Side-chain swaps in a minibinder against a Weissella ArsR-family regulator

The surface our binder covers is mostly helical, a stretch of phenylalanines, leucines and isoleucines interspersed with polar and charged side chains. It belongs to an ArsR-family transcriptional regulator from Weissella. Every structure and binding outcome here comes from computation, and none has been measured.

Target sequence: MDEKLSEFFKLFSNVLRLKILKILADHEQNVSDLVTATGYSQSNISQQLKMLKQADIVSSHKHGKQVFYVLKDDHIRSIIALATTHLEEKL

Starting minibinder, 84 residues: SKEIMRFLSKMTSQEQLDYLSRVAIATLRELYAEAQGNREEQEAAFWGWYFSYLLLLKRGGVSPEIIQEAARRITSEFRRLRAQ

In silico complex, binder last:
Amino acid sequence: MDEKLSEFFKLFSNVLRLKILKILADHEQNVSDLVTATGYSQSNISQQLKMLKQADIVSSHKHGKQVFYVLKDDHIRSIIALATTHLEEKL
Amino acid sequence: SKEIMRFLSKMTSQEQLDYLSRVAIATLRELYAEAQGNREEQEAAFWGWYFSYLLLLKRGGVSPEIIQEAARRITSEFRRLRAQ
Repeated sequence: MDEKLSEFFKLFSNVLRLKILKILADHEQNVSDLVTATGYSQSNISQQLKMLKQADIVSSHKHGKQVFYVLKDDHIRSIIALATTHLEEKL
Repeated sequence: SKEIMRFLSKMTSQEQLDYLSRVAIATLRELYAEAQGNREEQEAAFWGWYFSYLLLLKRGGVSPEIIQEAARRITSEFRRLRAQ
């Protein structure tokens, strides 16, 4: 169990994945928007979104011809807010 | 993640806090050492742990007071690592 738990924690210890999560906490985004906001490649962003979706952190839906990604639930949004508050207060 | 949640569901909230804190802190120390002084990677390690650790506790239904205590434990360890 320790190894599985450690791997779950490491899933979120990636600079690009955290940037994606912070952006999605604000508003849902398609891949093209995330490319523009982060400066990373489409293939890299698509891979990160796939990992986050498989981990049940984001979900996706179609709107017209585009696929949009959103945080799975309000628990995730509230944890991001709590973490931001702690970092700003203590830094 | 379903396997992790099933395992945790056999524990009290205090047992979950103590177990997850131990594994989270051990993993943070590992990732911090692997960052080799790179600030962005160090902060990603902390943010990743902060987010995922608290997410597991929150999805497990632990109280807001336990969530705050967990946040404090990880933040304290990260500061200790940065002071080195």

Each candidate is made from the incumbent, the best design so far, and compared with it. Residues belong to the binder unless marked as the target's.

1. Claim: the candidate with p.Thr27Phe and p.Leu56Lys is predicted to bind about as well as the incumbent. True or false? Result: False; it is predicted to bind far worse. Thr27 hydrogen-bonds to target Ser6, and Leu56 rests against target Phe8 and Phe9. The candidate cannot be placed reliably, so its contacts are unknown. A bulky ring at a polar contact and a charge beside aromatic rings are both plausible causes.

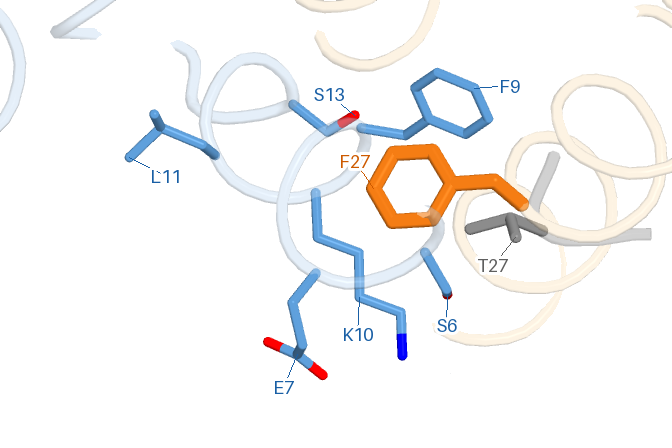
Swap p.Thr27Phe, overlaid on the earlier pose, with the old side chain gray, the new one orange and target residues, including Ser6, Phe9 and Lys10, blue. Here and below, any dashes link polar atoms that lie close in one sampled model; the text goes by what most predictions agree on, which may be fewer bonds.

2. Should we expect p.Ala44Ser, p.Leu56Ile and p.Arg59Trp to keep, gain or lose binding? Result: Likely to keep it. Ser44 adds a hydrogen bond to the backbone of target Val15, and Ile56 preserves leucine's contacts. Position 59 trades polar links, including a salt bridge with target Asp73, for packing against target Phe8, Ile57, His75 and Ile76. The incumbent stays.

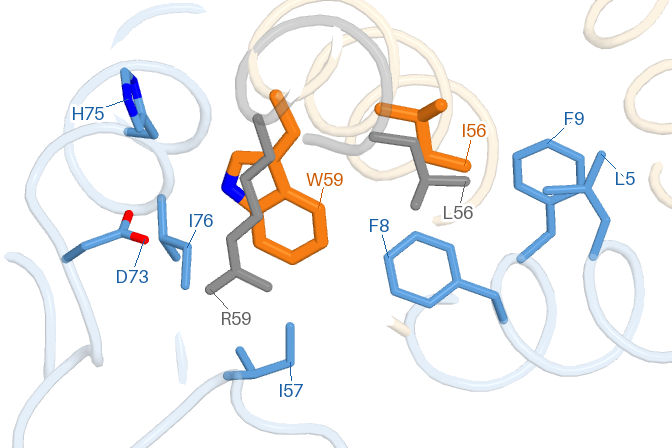
Swaps p.Arg59Trp and p.Leu56Ile with target Phe8, Phe9, Ile57, Asp73 and Ile76.

3. Compared with the incumbent, does p.Lys58Asp improve predicted binding? Result: Yes, it improves, and the swap is carried forward. Both side chains lie against target His75 and Ile79 from helix 3, but aspartate also hydrogen-bonds to that histidine. A short carboxylate probably suits the imidazole better than a long, positive side chain does.

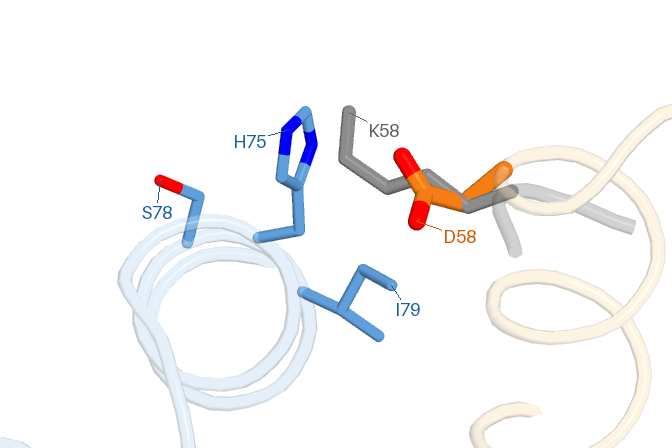
Swap p.Lys58Asp with target His75, Ser78 and Ile79.

4. Is the computed effect of p.Tyr19Arg, p.Arg22Leu and p.Glu30Leu on affinity positive, negative or null? Result: Negative. On helix 2, Arg19 forms a salt bridge with target Asp2 but gives up tyrosine's packing against target Met1 and Leu5. The leucines remove the salt bridges from Arg22 to target Asp2 and from Glu30 to target Lys10. Any of these losses could contribute.

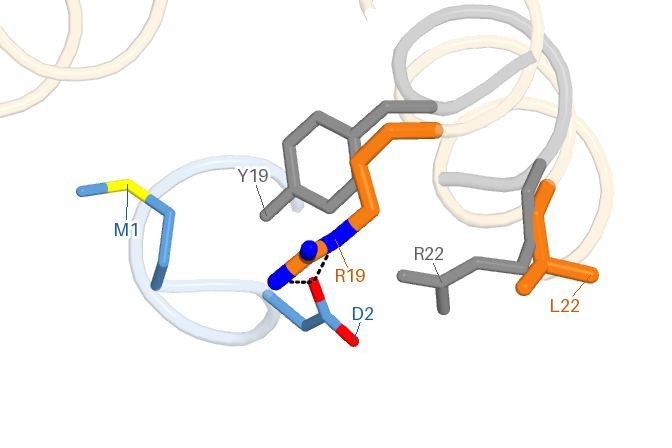
Swaps p.Tyr19Arg and p.Arg22Leu with target Met1 and Asp2, the old binder overlaid on the new pose.

5. Claim: p.Trp49Ala leaves modelled binding about equal. True or false? Result: True, so the incumbent stays. Tryptophan leans on target Phe9, whereas alanine only grazes target Phe9 and Ser13. The large ring seems dispensable, perhaps because neighbouring Trp47 and Tyr50 pick up contacts.

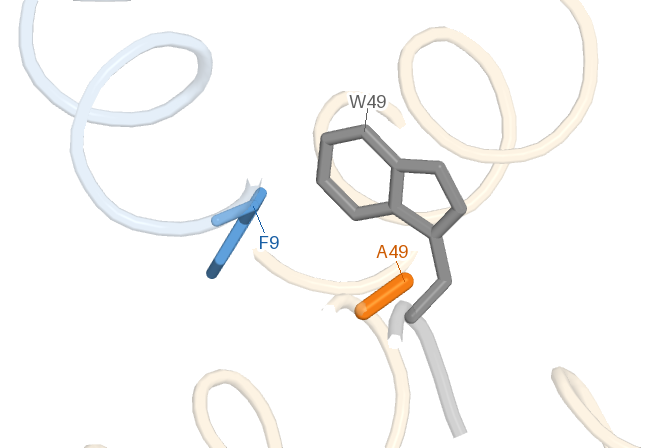
Swap p.Trp49Ala with target Phe9.

6. Is the p.Phe7Asp candidate expected to keep, gain or lose binding? Result: Likely to keep it, without displacing the incumbent. Phe7, on helix 1, touches target Met1, while aspartate finds no lasting partner. Tyr19 also loses its hydrogen bonds to target Asp2, suggesting that these contacts at the target's tip contribute little.

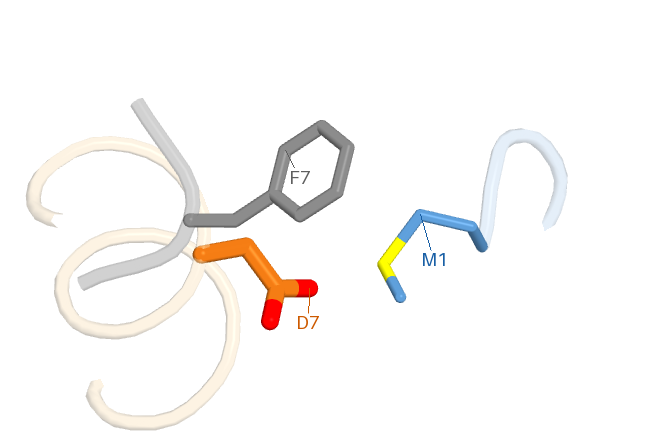
Swap p.Phe7Asp with target Met1.

7. Do p.Trp49Ala, p.Tyr50Leu and p.Ser52Gly improve on the incumbent's predicted binding? Result: Yes, greatly, and all three are carried forward. The Ala49 backbone hydrogen-bonds to target Ser13. Leu50 keeps tyrosine's packing against target Ala83 and His86 without its hydrogen bond. Where Ser52 presses on target Phe8 and Phe9, glycine only brushes them. Smaller side chains may let helix 3 settle better, but we cannot divide the credit, beyond noting that p.Trp49Ala alone is neutral.

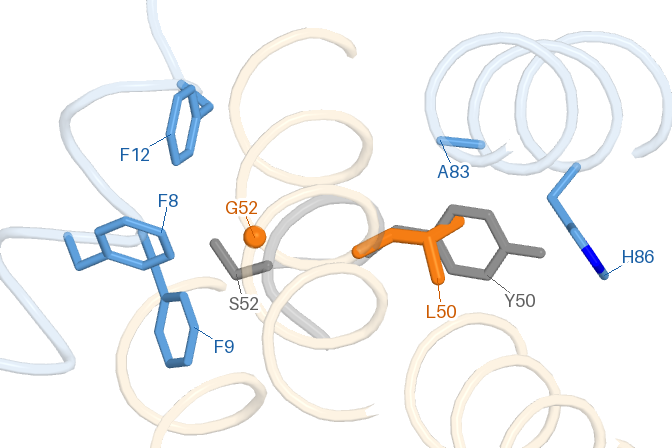
Swaps p.Tyr50Leu and p.Ser52Gly with target Phe8, Phe9, Phe12, Ala83 and His86.

8. Is the predicted effect of p.Trp47Phe on affinity positive, negative or null? Result: Negative. Trp47 spans target Leu18, Leu21, Ile80, Ala83 and Leu87 and hydrogen-bonds to target Thr84. Phenylalanine retains only target Leu18, Leu21 and Ala83. This site apparently rewards the indole's reach, and perhaps its NH donor.

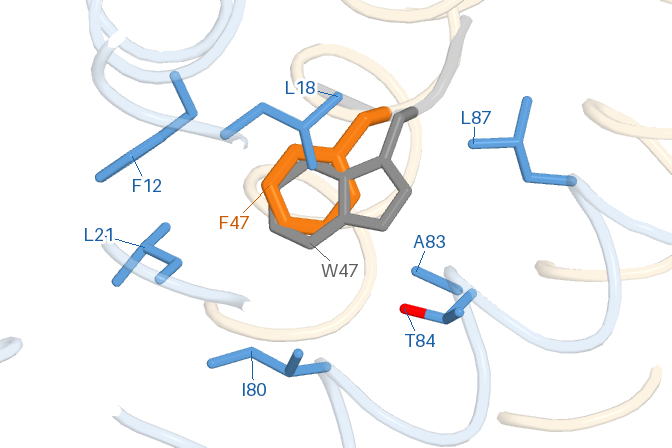
Swap p.Trp47Phe with target Leu18, Leu21, Ile80, Thr84 and Leu87.

9. Claim: with p.Leu31Asn, p.Ala44Asp and p.Arg79Trp, computed binding matches the incumbent's. True or false? Result: False; it is computed to be far worse. Asn31 still meets target Lys10, and Trp79 lies against target Lys90 in place of a like charge. Asp44, however, puts a carboxylate where alanine fits against target Asn14 and Val15. Despite a new backbone hydrogen bond to target Ser13, confining that charge may be costly, though the swap is not tested alone.

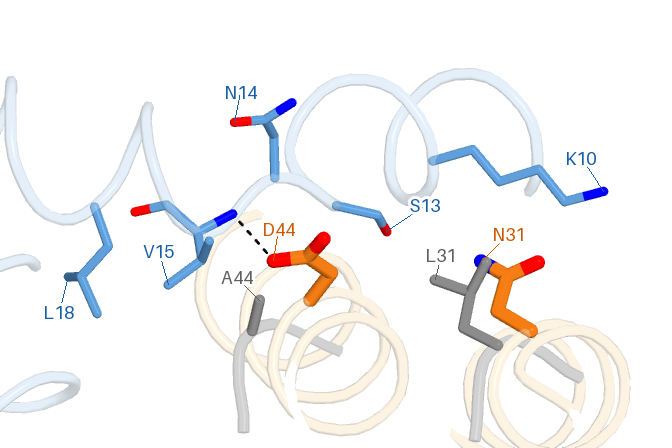
Swaps p.Ala44Asp and p.Leu31Asn with target Lys10, Ser13, Asn14 and Val15.

10. Would you expect p.Val23Ser with p.Phe51Trp to keep, gain or lose binding? Result: Likely to lose a great deal. Ser23 keeps target Leu5 but drops valine's contacts with target Asp2 and Phe9. Phe51 sits among target Phe12, Ile76, Ile79 and Ile80, whereas tryptophan shifts toward target Leu18, Leu21 and Lys22. An oversized ring, lost packing on helix 2, or both may be responsible.

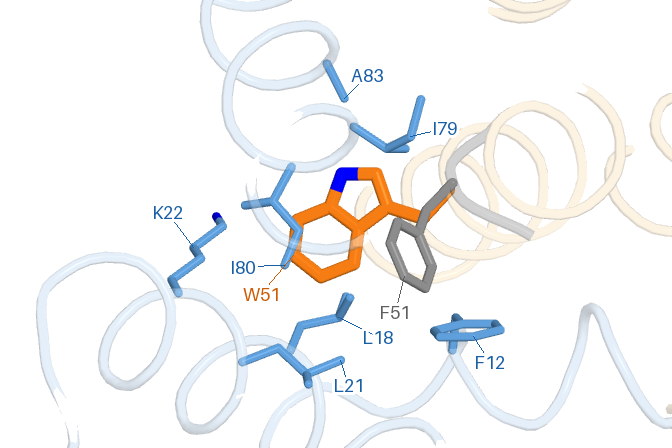
Swap p.Phe51Trp with target Phe12, Leu18, Leu21, Ile79 and Ile80.

11. Against the incumbent, do p.Ser1Asp and p.Phe51Val improve modelled binding? Result: No, it declines. Ser1 has only a glancing contact with target Phe8 to lose. Val51 still reaches target Phe12 but none of the isoleucines, so an underfilled hydrophobic site is the likelier explanation.

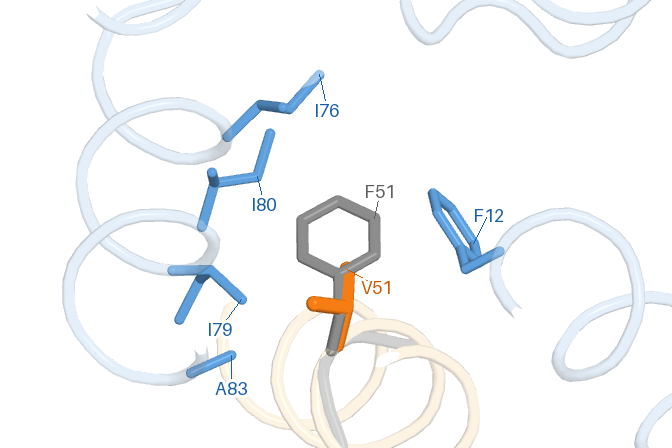
Swap p.Phe51Val with target Phe12, Ile76, Ile79 and Ile80.

12. Is the modelled effect of p.Gly52Tyr on affinity positive, negative or null? Result: Strongly negative. Tyrosine presses against target Phe8, Phe9 and Phe12, which glycine merely skims. More contact need not mean a better fit: the ring probably crowds a spot where helix 3 passes close to the target.

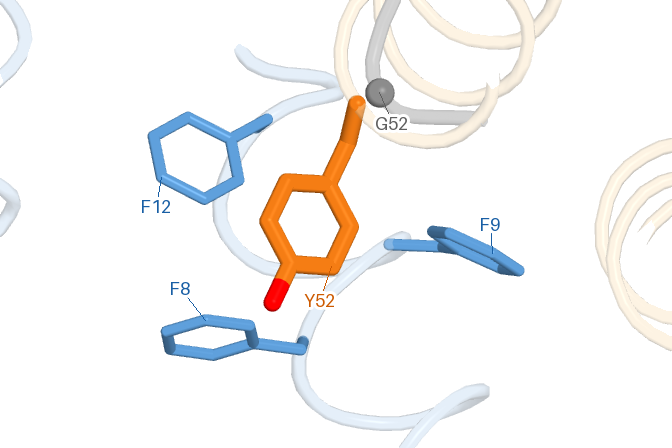
Swap p.Gly52Tyr with target Phe8, Phe9 and Phe12.

13. Claim: the candidate with p.Leu31Ala and p.Arg82Pro equals the incumbent in predicted binding. True or false? Result: False; it is predicted to bind better, and both swaps are carried forward. Ala31 gives up leucine's contact with target Lys10, and Pro82, in the terminal loop, loses arginine's faint touch on target Leu91. Elsewhere, Leu55 gains target Phe12, but the contacts do not clearly explain the improvement.

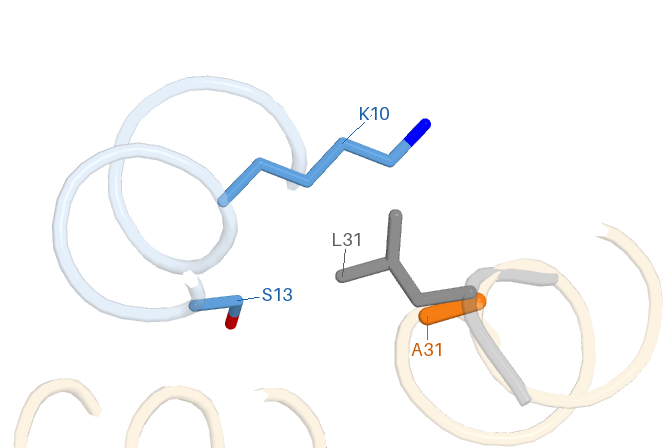
Swap p.Leu31Ala with target Lys10 and Ser13.

14. Are p.Ala45Tyr and p.Phe46Gln expected to keep, gain or lose binding? Result: Likely to lose it. Tyr45 rests on target Ser13, which alanine hardly reaches, and Gln46 keeps phenylalanine's contact with target Leu87. A polar amide may suit that leucine poorly, or tyrosine may nudge the helix. The salt bridge from Glu30 to target Lys10 also disappears.

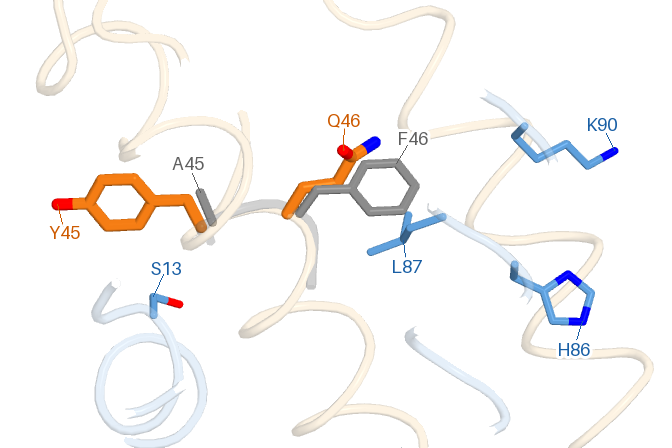
Swaps p.Phe46Gln and p.Ala45Tyr with target Ser13, His86 and Leu87.

15. Do p.Tyr19Glu and p.Tyr53Ala improve computed binding over the incumbent? Result: No, it is on a par, and the incumbent stays. Glu19 loses tyrosine's packing and hydrogen bonds and brings a like charge near target Asp2, while Ala53 settles against target Phe9, which Tyr53 only grazes. Either Tyr19 matters less than its contacts suggest, or the swaps offset each other.

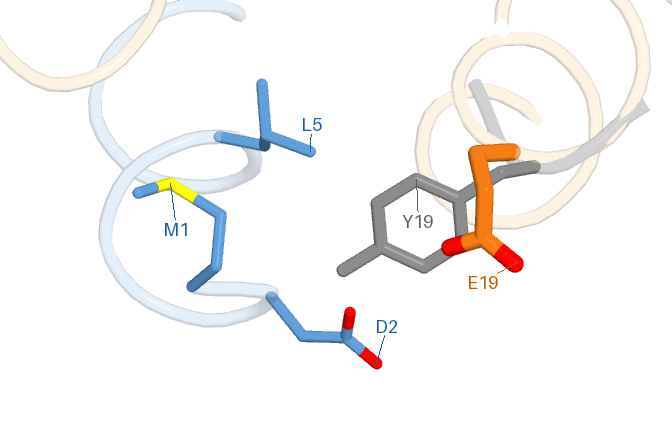
Swap p.Tyr19Glu with target Met1, Asp2 and Leu5.

16. Is the predicted effect of p.Ile4Leu, p.Ala45Leu and p.Phe51Tyr on affinity positive, negative or null? Result: Strongly negative. Leu4 exchanges target Phe8 for target Met1, and position 45 still scarcely meets target Ser13. Tyr51 leaves target Ile76 and Ile79 and turns toward target Leu18 and Leu21, much as tryptophan does. Its hydroxyl may fit this oily site badly, although the other swaps could contribute.

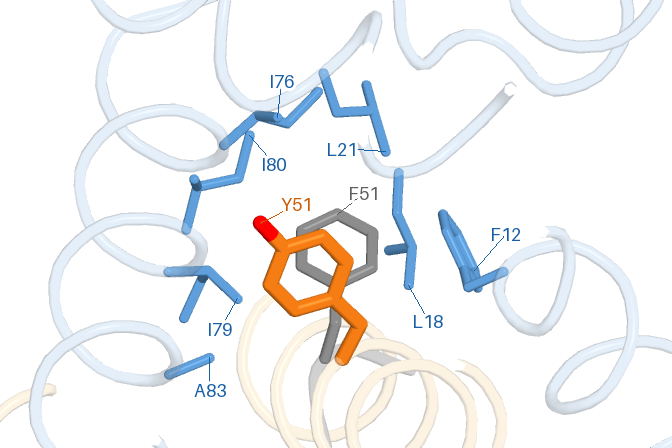
Swap p.Phe51Tyr with target Phe12, Leu18, Leu21, Ile76 and Ile79.

17. Claim: the p.Arg79Met candidate and the incumbent are modelled to bind about equally. True or false? Result: False; the candidate is modelled to bind worse. Arg79, on helix 4, has no stable partner on the target, while methionine lies against target Lys90. The contacts leave this decline unexplained.

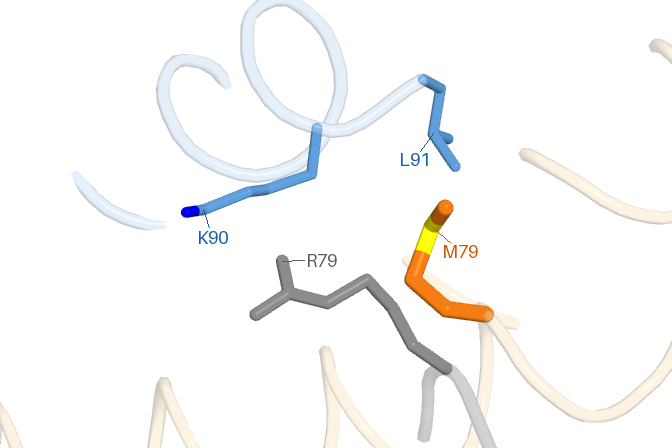
Swap p.Arg79Met with target Lys90 and Leu91.

18. Should we expect p.Glu41Lys to keep, gain or lose binding? Result: Likely to keep it, and the swap is not adopted. Either side chain only brushes target Val15, so charge seems to matter little at this end of helix 3.

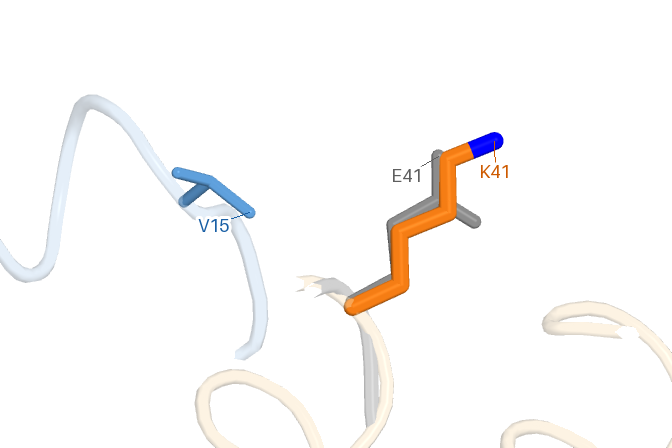
Swap p.Glu41Lys with target Val15.

The best design overall is candidate 13, predicted to bind far better than the start. It carries p.Leu31Ala, p.Trp49Ala, p.Tyr50Leu, p.Ser52Gly, p.Lys58Asp and p.Arg82Pro.

Final sequence: SKEIMRFLSKMTSQEQLDYLSRVAIATLREAYAEAQGNREEQEAAFWGALFGYLLLLDRGGVSPEIIQEAARRITSEFRRLPAQ

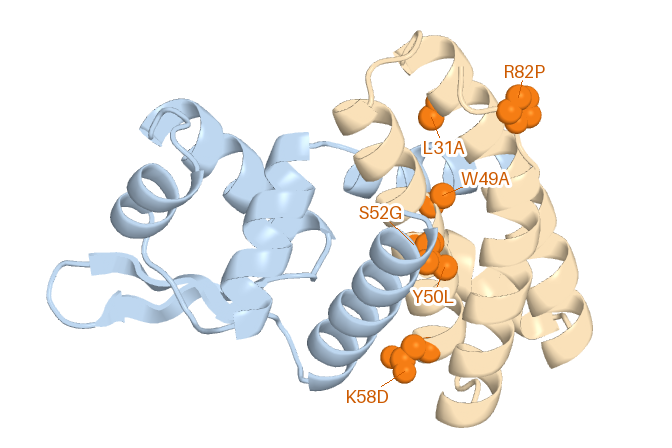
The final complex, with the target pale blue, the binder pale orange and side chains that differ from the start as orange spheres.

What, then, does this target want? The predictions favor an interface carried by helix 3, with tryptophan at 47 reaching from target Leu18 to Leu87 and phenylalanine at 51 between target Phe12 and the isoleucines. They favor aspartate at 58 beside target His75, the combination of Ala49, Leu50 and Gly52, and Ala31 together with Pro82. Nonpolar Val23 and Leu56 cover target Phe9, and Glu30 pairs with target Lys10, though none is tested alone. Positions 7 and 41 appear tolerant.

The predictions argue against a bulky ring at 52, a smaller ring at 47 and methionine at 79. With less certainty, because those swaps come in groups, they also argue against replacing Phe51 or placing a charge at 44 or 56.